A binder for this site on the GDSL esterase/lipase At5g55050-like, from rosids, faced a mixed chemical problem. Nonpolar side chains, which favor burial, lay among charged groups, which give up water at a cost, and much of the surface consisted of loops.

The target sequence was: MSLNKILLMKLGSSAAQNHTSKSLFAFVIGSNDLFDYFGSPNLRKQNTPQQYVDLMVTTLKQQLMRLYAVGARRFFLGGVGAIGCIPVERVKNKTHGCNAEHNFWAVKYNDGLKAMLNELKSKLRGFNYSFFDTYGIMQTITQNASTYAGFNEIEAACCGFGELRAVVPCLPFVTQCSNRTDHMFWDLYHPTEATTRIVVDTLFDGPSRYCVPINVRQLVSG

The starting nanobody was: QVQLQESGGGLVQPGGSLRLSCAASGFTFSKYDEYWVRQAPEKGLEWVSTIEGEDNFIYYKDSVKGRFTVSRDNAKNTLYLQMNSLKPEDAAQYYCARTDQDGGYGDYTIYRGQGTQVTVSS

A model of the two together, with the target as the first chain:
């Protein structure tokens, strides 16, 4: 799943179905903002990590409230995954371990999102949402790779060059791993199709452990 | 428009040194990772080094590690490759490159210049 393709996804209907209250408004946002923060000395000088996370949550809250004001009622928010565990992050650690700081702030952002959504649901009549625990499902796949997902490789990318195949992106001239179906990650940033299917199936039909308070099928059916 | 122009190639004896430059324009240079890639006659492109845009990490192909040094000057929008202890196998057309991810999952566009020729006489 691309970490950068988020606010442009609007699940509008045809003109004959122009009922904003029945449309699903989906947001998968935050990974790029966190990477921008960690990679920018200016942002870090101007904000503590908590201040920046709070600004991210407040900004998204304002967008949700603007959509609500024009009739939106069904909101999906995908949380930030375990971004410290993607191949490009692991390759920067001698042990190939996850970046604990980046994961910590991903969790803090997700906690802020859940609190914000719960607040909006309590204050706004007819506000319904599904929050998907992308972080949680990524950790479940990582901790149970062979039995849960059939993966034998959860650290390295399938397509790329350099250590973990995570230094050069999947350009036309790079080689690929021999078995993409047993890899969690396709390239230095992105999951394989196999991983994406698990994530999409779970966000749509998964249990309340990952889908708070309900999954997307339940959200769009109510 | 994204533009990259390589220079500094030439003829050098084994063990010699060259410094390649790459002038960048048409984008915010400091925000992008930059790559050095090379192509020998009748061979495909080969990755040489990466320097990240926010400049904390540098990577090298194993065969050049310790001999080549990549650097960038964000104020001048210029990427450099200092090549020391050159070997005949280093002879190639050298390109600096930047990538975009666009159009979706796993798709990358590569931008590179015309290249600059490095020749190592035996």
């Amino acid at each position: 799943m691309s970490l950068n393709k988020i606010l442009l996804m609007k699940l509008g209907s045809s003109a004959a179905q122009n009922h904003t209250s029945k449309s699903l408004f989906a947001f998968v946002i935050g990974s790029n903002d966190l990477f921008d923060y960690f990679g920018s000395p200016n942002l870090r000088k101007q904000n503590t990590p908590q201040q920046y996370v709070d600004l991210m949550v407040t900004t998204l809250k304002q967008q949700l409230m603007r959509l609500y004001a024009v009739g939106a009622r069904r909101f999906f928010l995908g949380g930030v995954g375990a971004i410290g565990c993607i191949p490009v992050e692991r390759v920067k650690n001698k042990t190939h371990g996850c970046n604990a700081e980046h994961n910590f702030w991903a969790v803090k952002y997700n906690d802020g999102l859940k609190a914000m959504l719960n607040e909006l649901k309590s204050k706004l009549r007819g506000f319904n949402y599904s929050f998907f625990d992308t972080y949680g499902i990524m950790q479940t796949i990582t901790q149970n790779a062979s039995t849960y997902a059939g993966f034998n490789e959860i650290e390295a990318a399938c397509c790329g060059f350099g250590e973990l195949r995570a230094v050069v992106p999947c350009l036309p001239f790079v080689t690929q791993c021999s078995n993409r179906t047993d890899h969690m990650f396709w390239d230095l940033y992105h999951p394989t199709e196999a991983t994406t299917r698990i994530v999409v199936d779970t966000l749509f039909d998964g249990p309340s452990r990952y889908c708070v308070p309900i999954n997307v099928r339940q959200l769009v059916s109510g | 428009q994204v533009q990259l122009q390589e220079s500094g190639g030439g003829l050098v004896q084994p063990g010699g040194s060259l410094r390649l430059s790459c002038a960048a324009s048409g984008f915010t240079f400091s925000k992008y990772d930059e790559y050095w890639v090379r192509q020998a006659p009748e061979k495909g492109l080969e990755w040489v080094s990466t320097i990240e845009g926010e400049d904390n990490f540098i990577y090298y192909k194993d065969s050049v590690k310790g001999r080549f040094t990549v650097s960038r000057d964000n104020a001048k929008n210029t990427l450099y490759l200092q090549m020391n202890s050159l070997k005949p196998e280093d002879a190639a057309q050298y390109y600096c490159a930047r990538t975009d991810q666009d159009g979706g999952y796993g798709d990358y566009t590569i931008y590179r210049g015309q290249g600059t020729q490095v020749t190592v006489s035996s």

All structures and effects described here came from comparing computed predictions, not from measurement. Residues were numbered sequentially along each chain, without an antibody numbering scheme.

The first trial changed aspartate 33 to tryptophan in the binder's CDR1 and gave a predicted gain. Asp33 had made no steady contact, whereas Trp33 rested against target Val88, probably because its large ring could reach and cover that helical residue. Binder Thr50 also gained a hydrogen bond to the backbone of target Val167, and binder Tyr59 met target Val91. This design became the current lead.

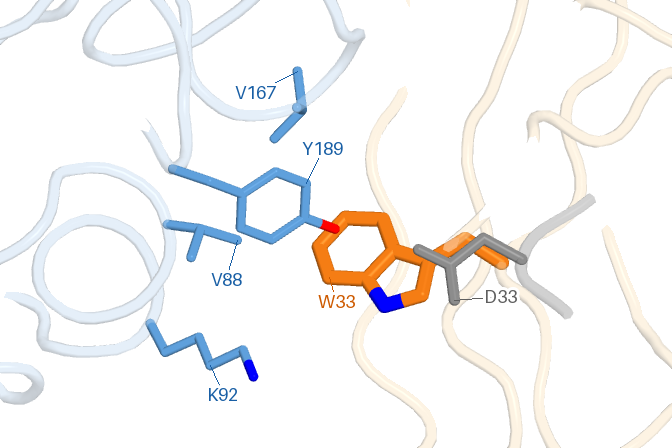
Aspartate 33 to tryptophan is shown near target Val88, Lys92, Val167 and Tyr189, with the old side chain gray, the new one orange and target residues blue. Here and below, any dashes link polar atoms that lie close in one sampled model; the description keeps to bonds found in a majority of the models.

The second trial changed threonine 99 to isoleucine and glutamine 101 to glutamate, both in CDR3, and computed binding went up. Ile99 kept threonine's contact with target Leu171 and added Pro169, a plausible benefit of a larger nonpolar group. Gln101 had lain against target Met1 in the current lead, while Glu101 hydrogen-bonded to target His190. Binder Glu54 gained contact with target Pro41, and binder Thr50 lost its hydrogen bond. Both changes were kept, though neither could be credited alone.

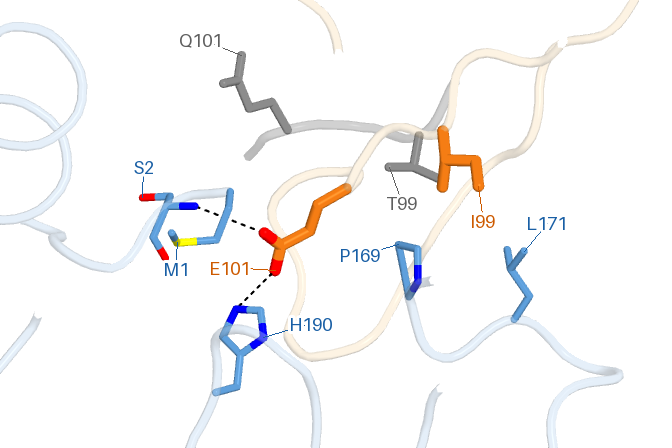
Threonine 99 to isoleucine and glutamine 101 to glutamate are shown with target Met1, Pro169, Leu171 and His190.

Changing phenylalanine 57 to leucine in CDR2 left computed binding about level. Either side chain lay against target Lys92. Binder Tyr59 lost target Val91, but new contacts elsewhere, including binder Trp33 with target Val167, may have compensated. The current lead retained phenylalanine.

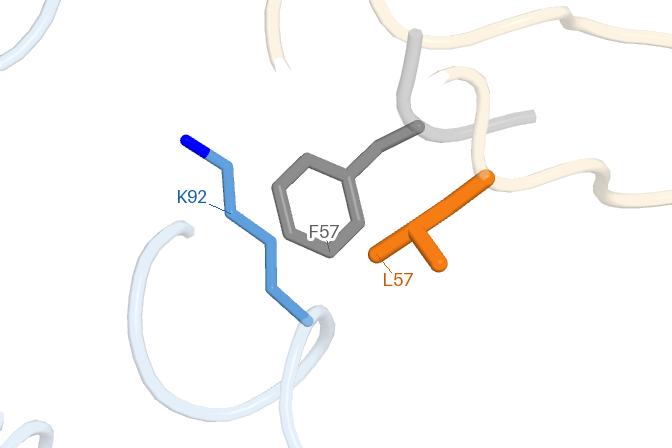
Phenylalanine 57 to leucine is shown beside target Lys92.

The fourth trial, glutamate 54 to aspartate in CDR2, made no appreciable predicted difference. The shorter acid only grazed target Pro41, suggesting that glutamate's contact there had been worth little. The change was not adopted.

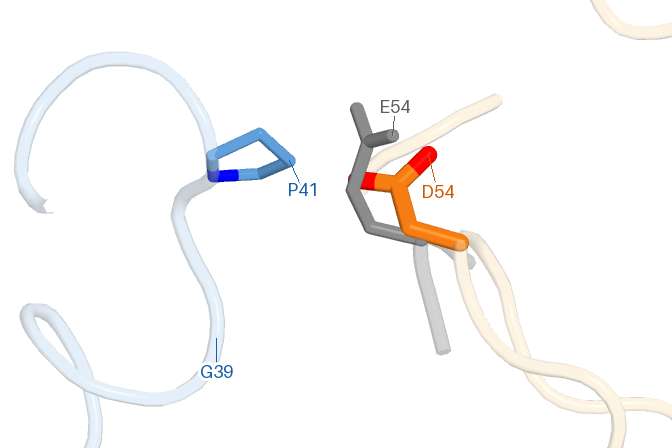
Glutamate 54 to aspartate is shown near target Gly39 and Pro41.

With glutamate 34 to glutamine in CDR1, expected binding stayed much the same. Neither residue steadily touched the target, so removing the charge presumably mattered little to the interface. The current lead stood.

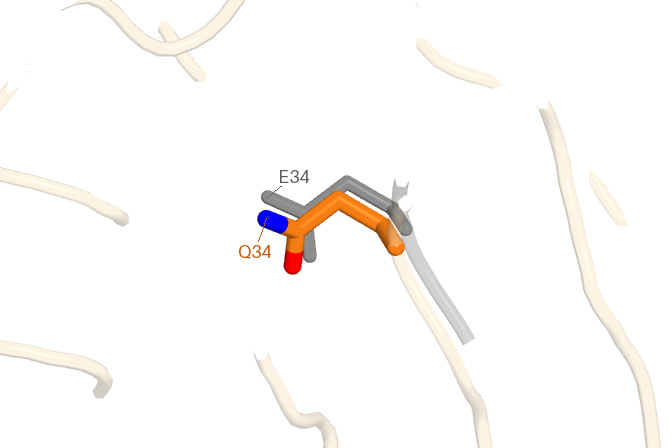
Glutamate 34 to glutamine is shown, with no target residue close enough to draw.

The sixth trial paired tyrosine 35 to glutamine in CDR1 with tyrosine 108 to phenylalanine in CDR3, and the predicted loss was large. Tyr35 had covered target Val168 and Pro169, while Tyr108 had lain across target Pro169, Cys170 and Asp187, hydrogen-bonding to the aspartate. The variant could not be placed reliably on the target and was discarded. Losing the ring at 35, the hydroxyl at 108, or both could have been responsible.

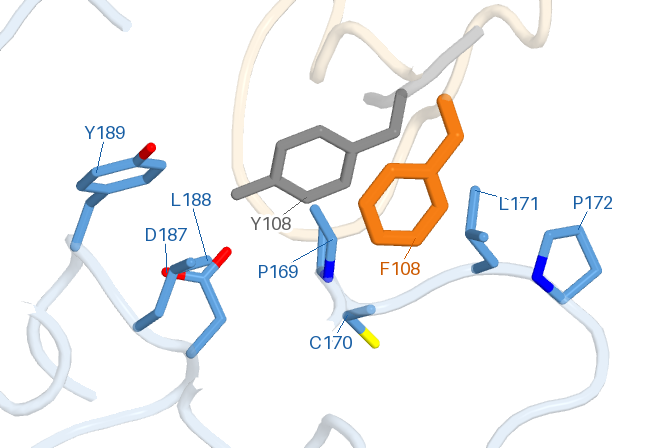
Tyrosine 108 to phenylalanine is overlaid on the earlier design's pose, near target Pro169, Cys170 and Asp187.

Changing tyrosine 108 to arginine alone gave what was expected to be a far weaker binder. No dependable bound arrangement emerged. Arginine could in principle pair with target Asp187, but its flexible, charged side chain was probably a poor substitute for a ring against target Pro169 and Cys170. Tyrosine stayed.

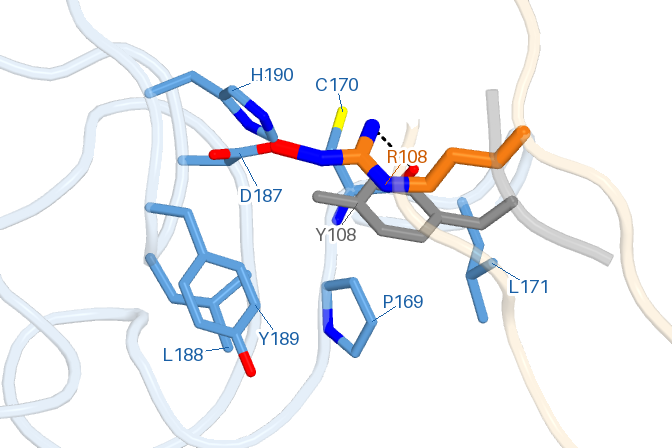
Tyrosine 108 to arginine is shown with target Pro169, Cys170, Leu171 and Asp187.

The eighth trial combined glutamate 54 to aspartate and tyrosine 59 to lysine in CDR2 with isoleucine 110 to methionine in CDR3, for a predicted gain. Tyr59 had touched target Val91 and Val167; Lys59 kept the latter contact and formed a salt bridge with target Glu163, while binder Phe57 took up Val91. Met110 reached target Phe173, which isoleucine had not, and Asp54 had no steady partner. Since the aspartate had been neutral alone, the gain probably came from lysine, methionine or both. All three changes entered the current lead.

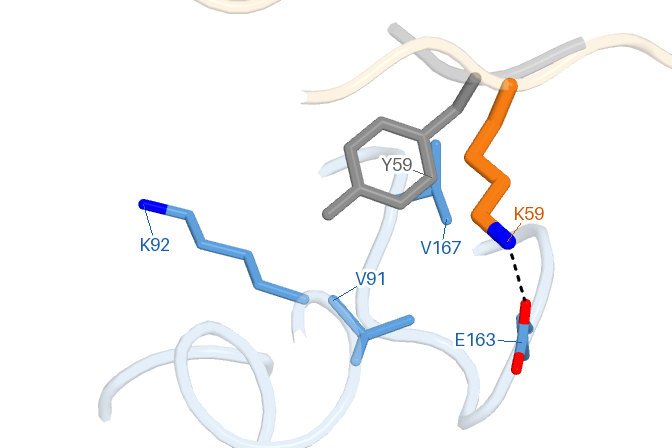
Tyrosine 59 to lysine is shown with target Val91, Lys92, Glu163 and Val167.

After phenylalanine 57 to isoleucine in CDR2 and tyrosine 105 to asparagine in CDR3, computed binding went down. Ile57 kept target Lys92 but lost Val91, and Asn105 lacked even tyrosine's glancing contact with target His190. Binder Glu52 also lost its salt bridge to target Lys92. New contacts, including a hydrogen bond from binder Lys59 to the backbone of target Val91, apparently did not make up the difference. Neither change was kept.

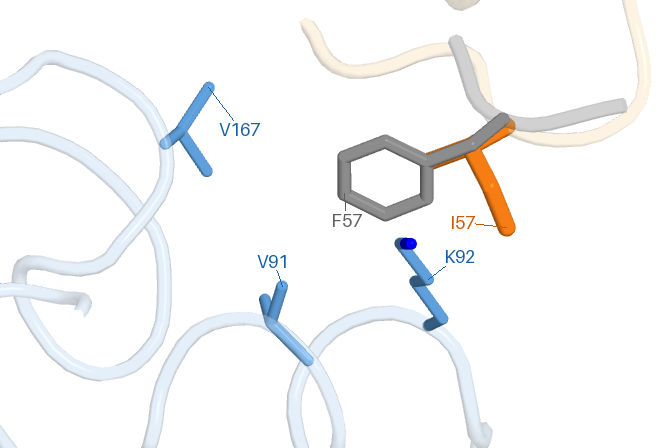
Phenylalanine 57 to isoleucine is shown with target Val91, Lys92 and Val167.

The tenth trial changed threonine 50 to serine in CDR2, with isoleucine 99 to arginine and tyrosine 108 to valine in CDR3, and computed binding fell steeply. Thr50 had touched target Val167, while Ile99 and Tyr108 had shared target Pro169 and Leu171. The variant's placement was too uncertain to read contacts from. Putting a charge on that nonpolar patch and removing tyrosine's ring and hydroxyl were plausible causes, but could not be separated from the serine. The current lead was unchanged.

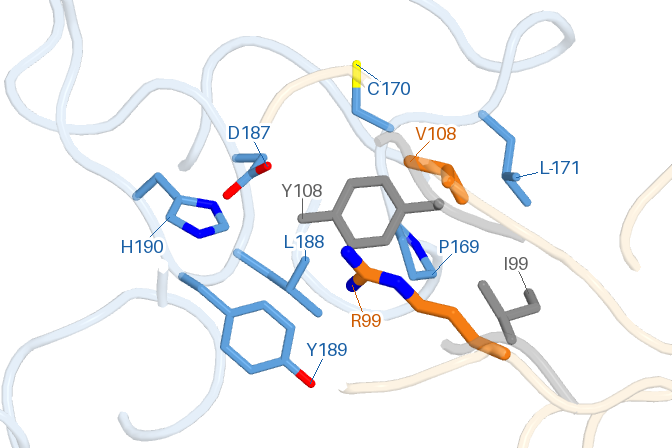
Tyrosine 108 to valine and isoleucine 99 to arginine are overlaid on the earlier design's pose, near target Pro169, Leu171 and Asp187.

The design with tryptophan 33 to leucine in CDR1 was expected to be a weaker binder. Trp33 had spanned target Val88 and Lys92, whereas Leu33, like the original aspartate, found no steady contact. Nonpolar character thus seemed insufficient without reach, and tryptophan was retained.

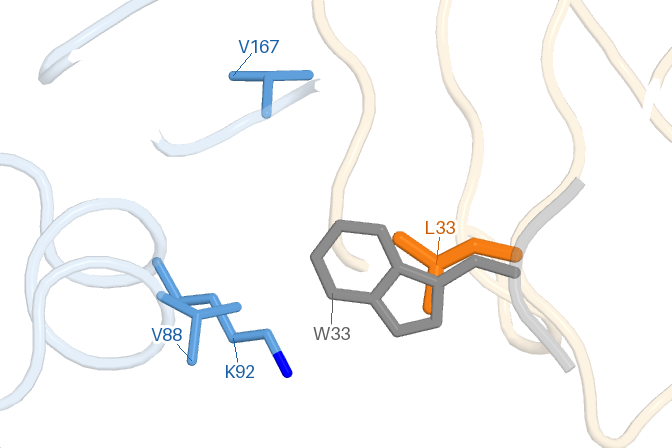
Tryptophan 33 to leucine is shown with target Val88, Lys92 and Val167.

The twelfth trial joined tryptophan 33 to methionine with glutamate 101 to serine and aspartate 102 to tyrosine, the latter two in CDR3, and brought a large predicted loss. Met33 only brushed target Val88 and Tyr189. Ser101 hydrogen-bonded to target Asp187 instead of His190, which Tyr102 grazed from a previously unengaged position. The binder shifted, and its Tyr108 met target Pro172 while losing Pro169, Cys170 and the hydrogen bond to Asp187. This disruption of an unchanged residue may have contributed, and the variant was dropped.

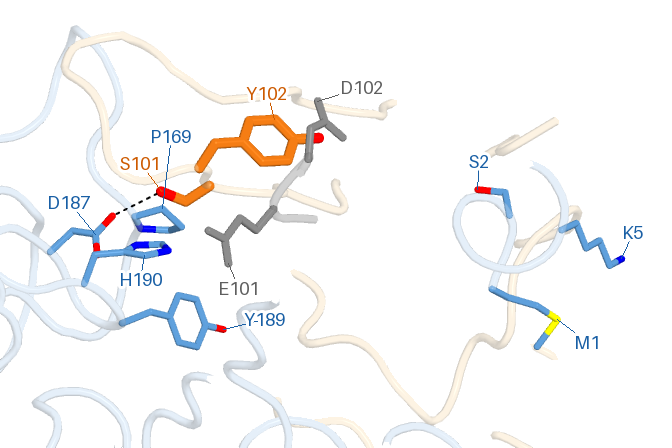
Glutamate 101 to serine and aspartate 102 to tyrosine are shown with target Asp187, Tyr189 and His190.

Within CDR2, threonine 50 to glutamate, phenylalanine 57 to glutamate and lysine 59 to tyrosine together sent computed binding sharply down. The old residues had covered target Val91, Lys92 and Val167, and the variant had no trustworthy bound position. Tyrosine could not preserve the salt bridge to target Glu163, but earlier leads had accommodated it, so placing acids beside the valines probably added a penalty. None of the changes was kept.

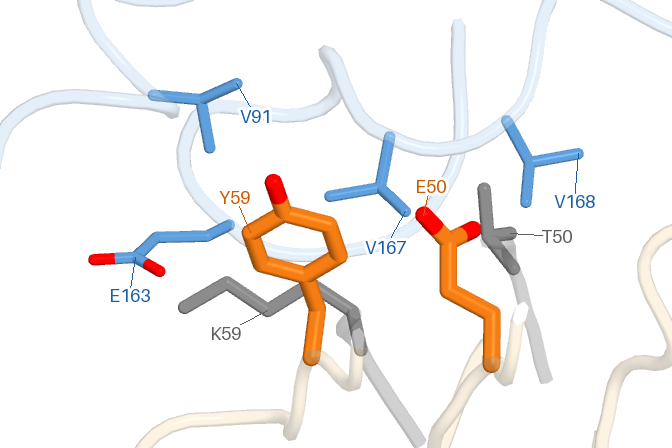
Lysine 59 to tyrosine and threonine 50 to glutamate are shown with target Val91, Glu163, Val167 and Val168.

The fourteenth trial changed tyrosine 35 to phenylalanine in CDR1 and tyrosine 105 to leucine in CDR3, giving a predicted loss. Phe35 kept target Pro169 and added Val168, while Leu105 gave up only a faint touch on target His190. These contacts did not explain the loss. Both tyrosines stayed.

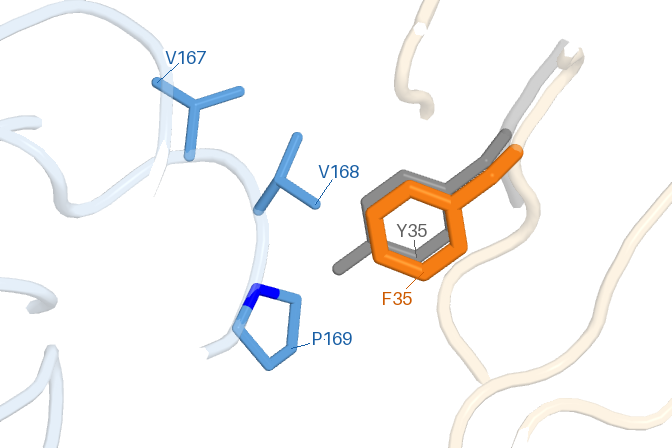
Tyrosine 35 to phenylalanine is shown with target Val167, Val168 and Pro169.

The best design came from the eighth trial and was expected to be a far stronger binder than the starting nanobody. It carried Trp33, Asp54, Lys59, Ile99, Glu101 and Met110.

Its sequence was: QVQLQESGGGLVQPGGSLRLSCAASGFTFSKYWEYWVRQAPEKGLEWVSTIEGDDNFIKYKDSVKGRFTVSRDNAKNTLYLQMNSLKPEDAAQYYCARIDEDGGYGDYTMYRGQGTQVTVSS

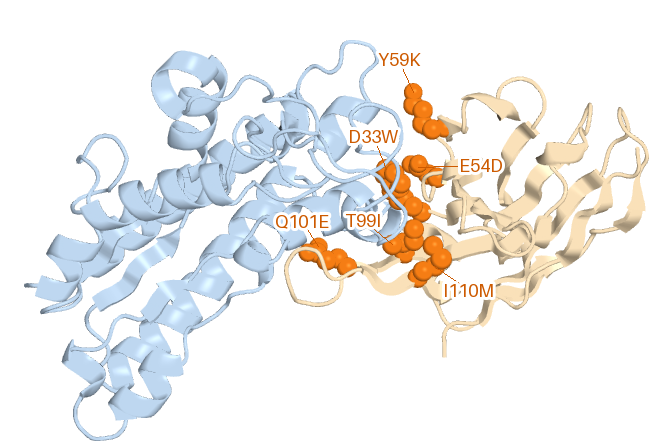
The final complex is shown with the target pale blue, the binder pale orange and the side chains that differ from the start as orange spheres.

The predictions favored a binder that covered the target's nonpolar loop residues. Framework Trp47 lay on target Phe161, Val167 and Val168, with binder Thr50 also on Val167, while framework Leu45 and CDR3 Met110 met target Phe173. Binder Tyr35, Ile99 and Tyr108 gathered around target Pro169. Single changes gave the clearest support to a large ring at binder position 33, reaching target Val88 and Lys92, and to tyrosine at 108, combining packing with a hydrogen bond to target Asp187. At binder position 57, leucine did about as well as phenylalanine when tried alone.

The favored designs also gave polar groups specific partners: binder Glu52 with target Lys92, binder Lys59 with target Glu163, and binder Glu101 with target His190, although none of these pairs was tested in isolation. Conservative changes at binder positions 34 and 54 mattered little. The predictions argued against shrinking Trp33 or replacing Tyr108 and, less directly, against replacing Tyr35 or Tyr105 or putting charges at binder positions 50, 57 and 99, which faced largely nonpolar surface.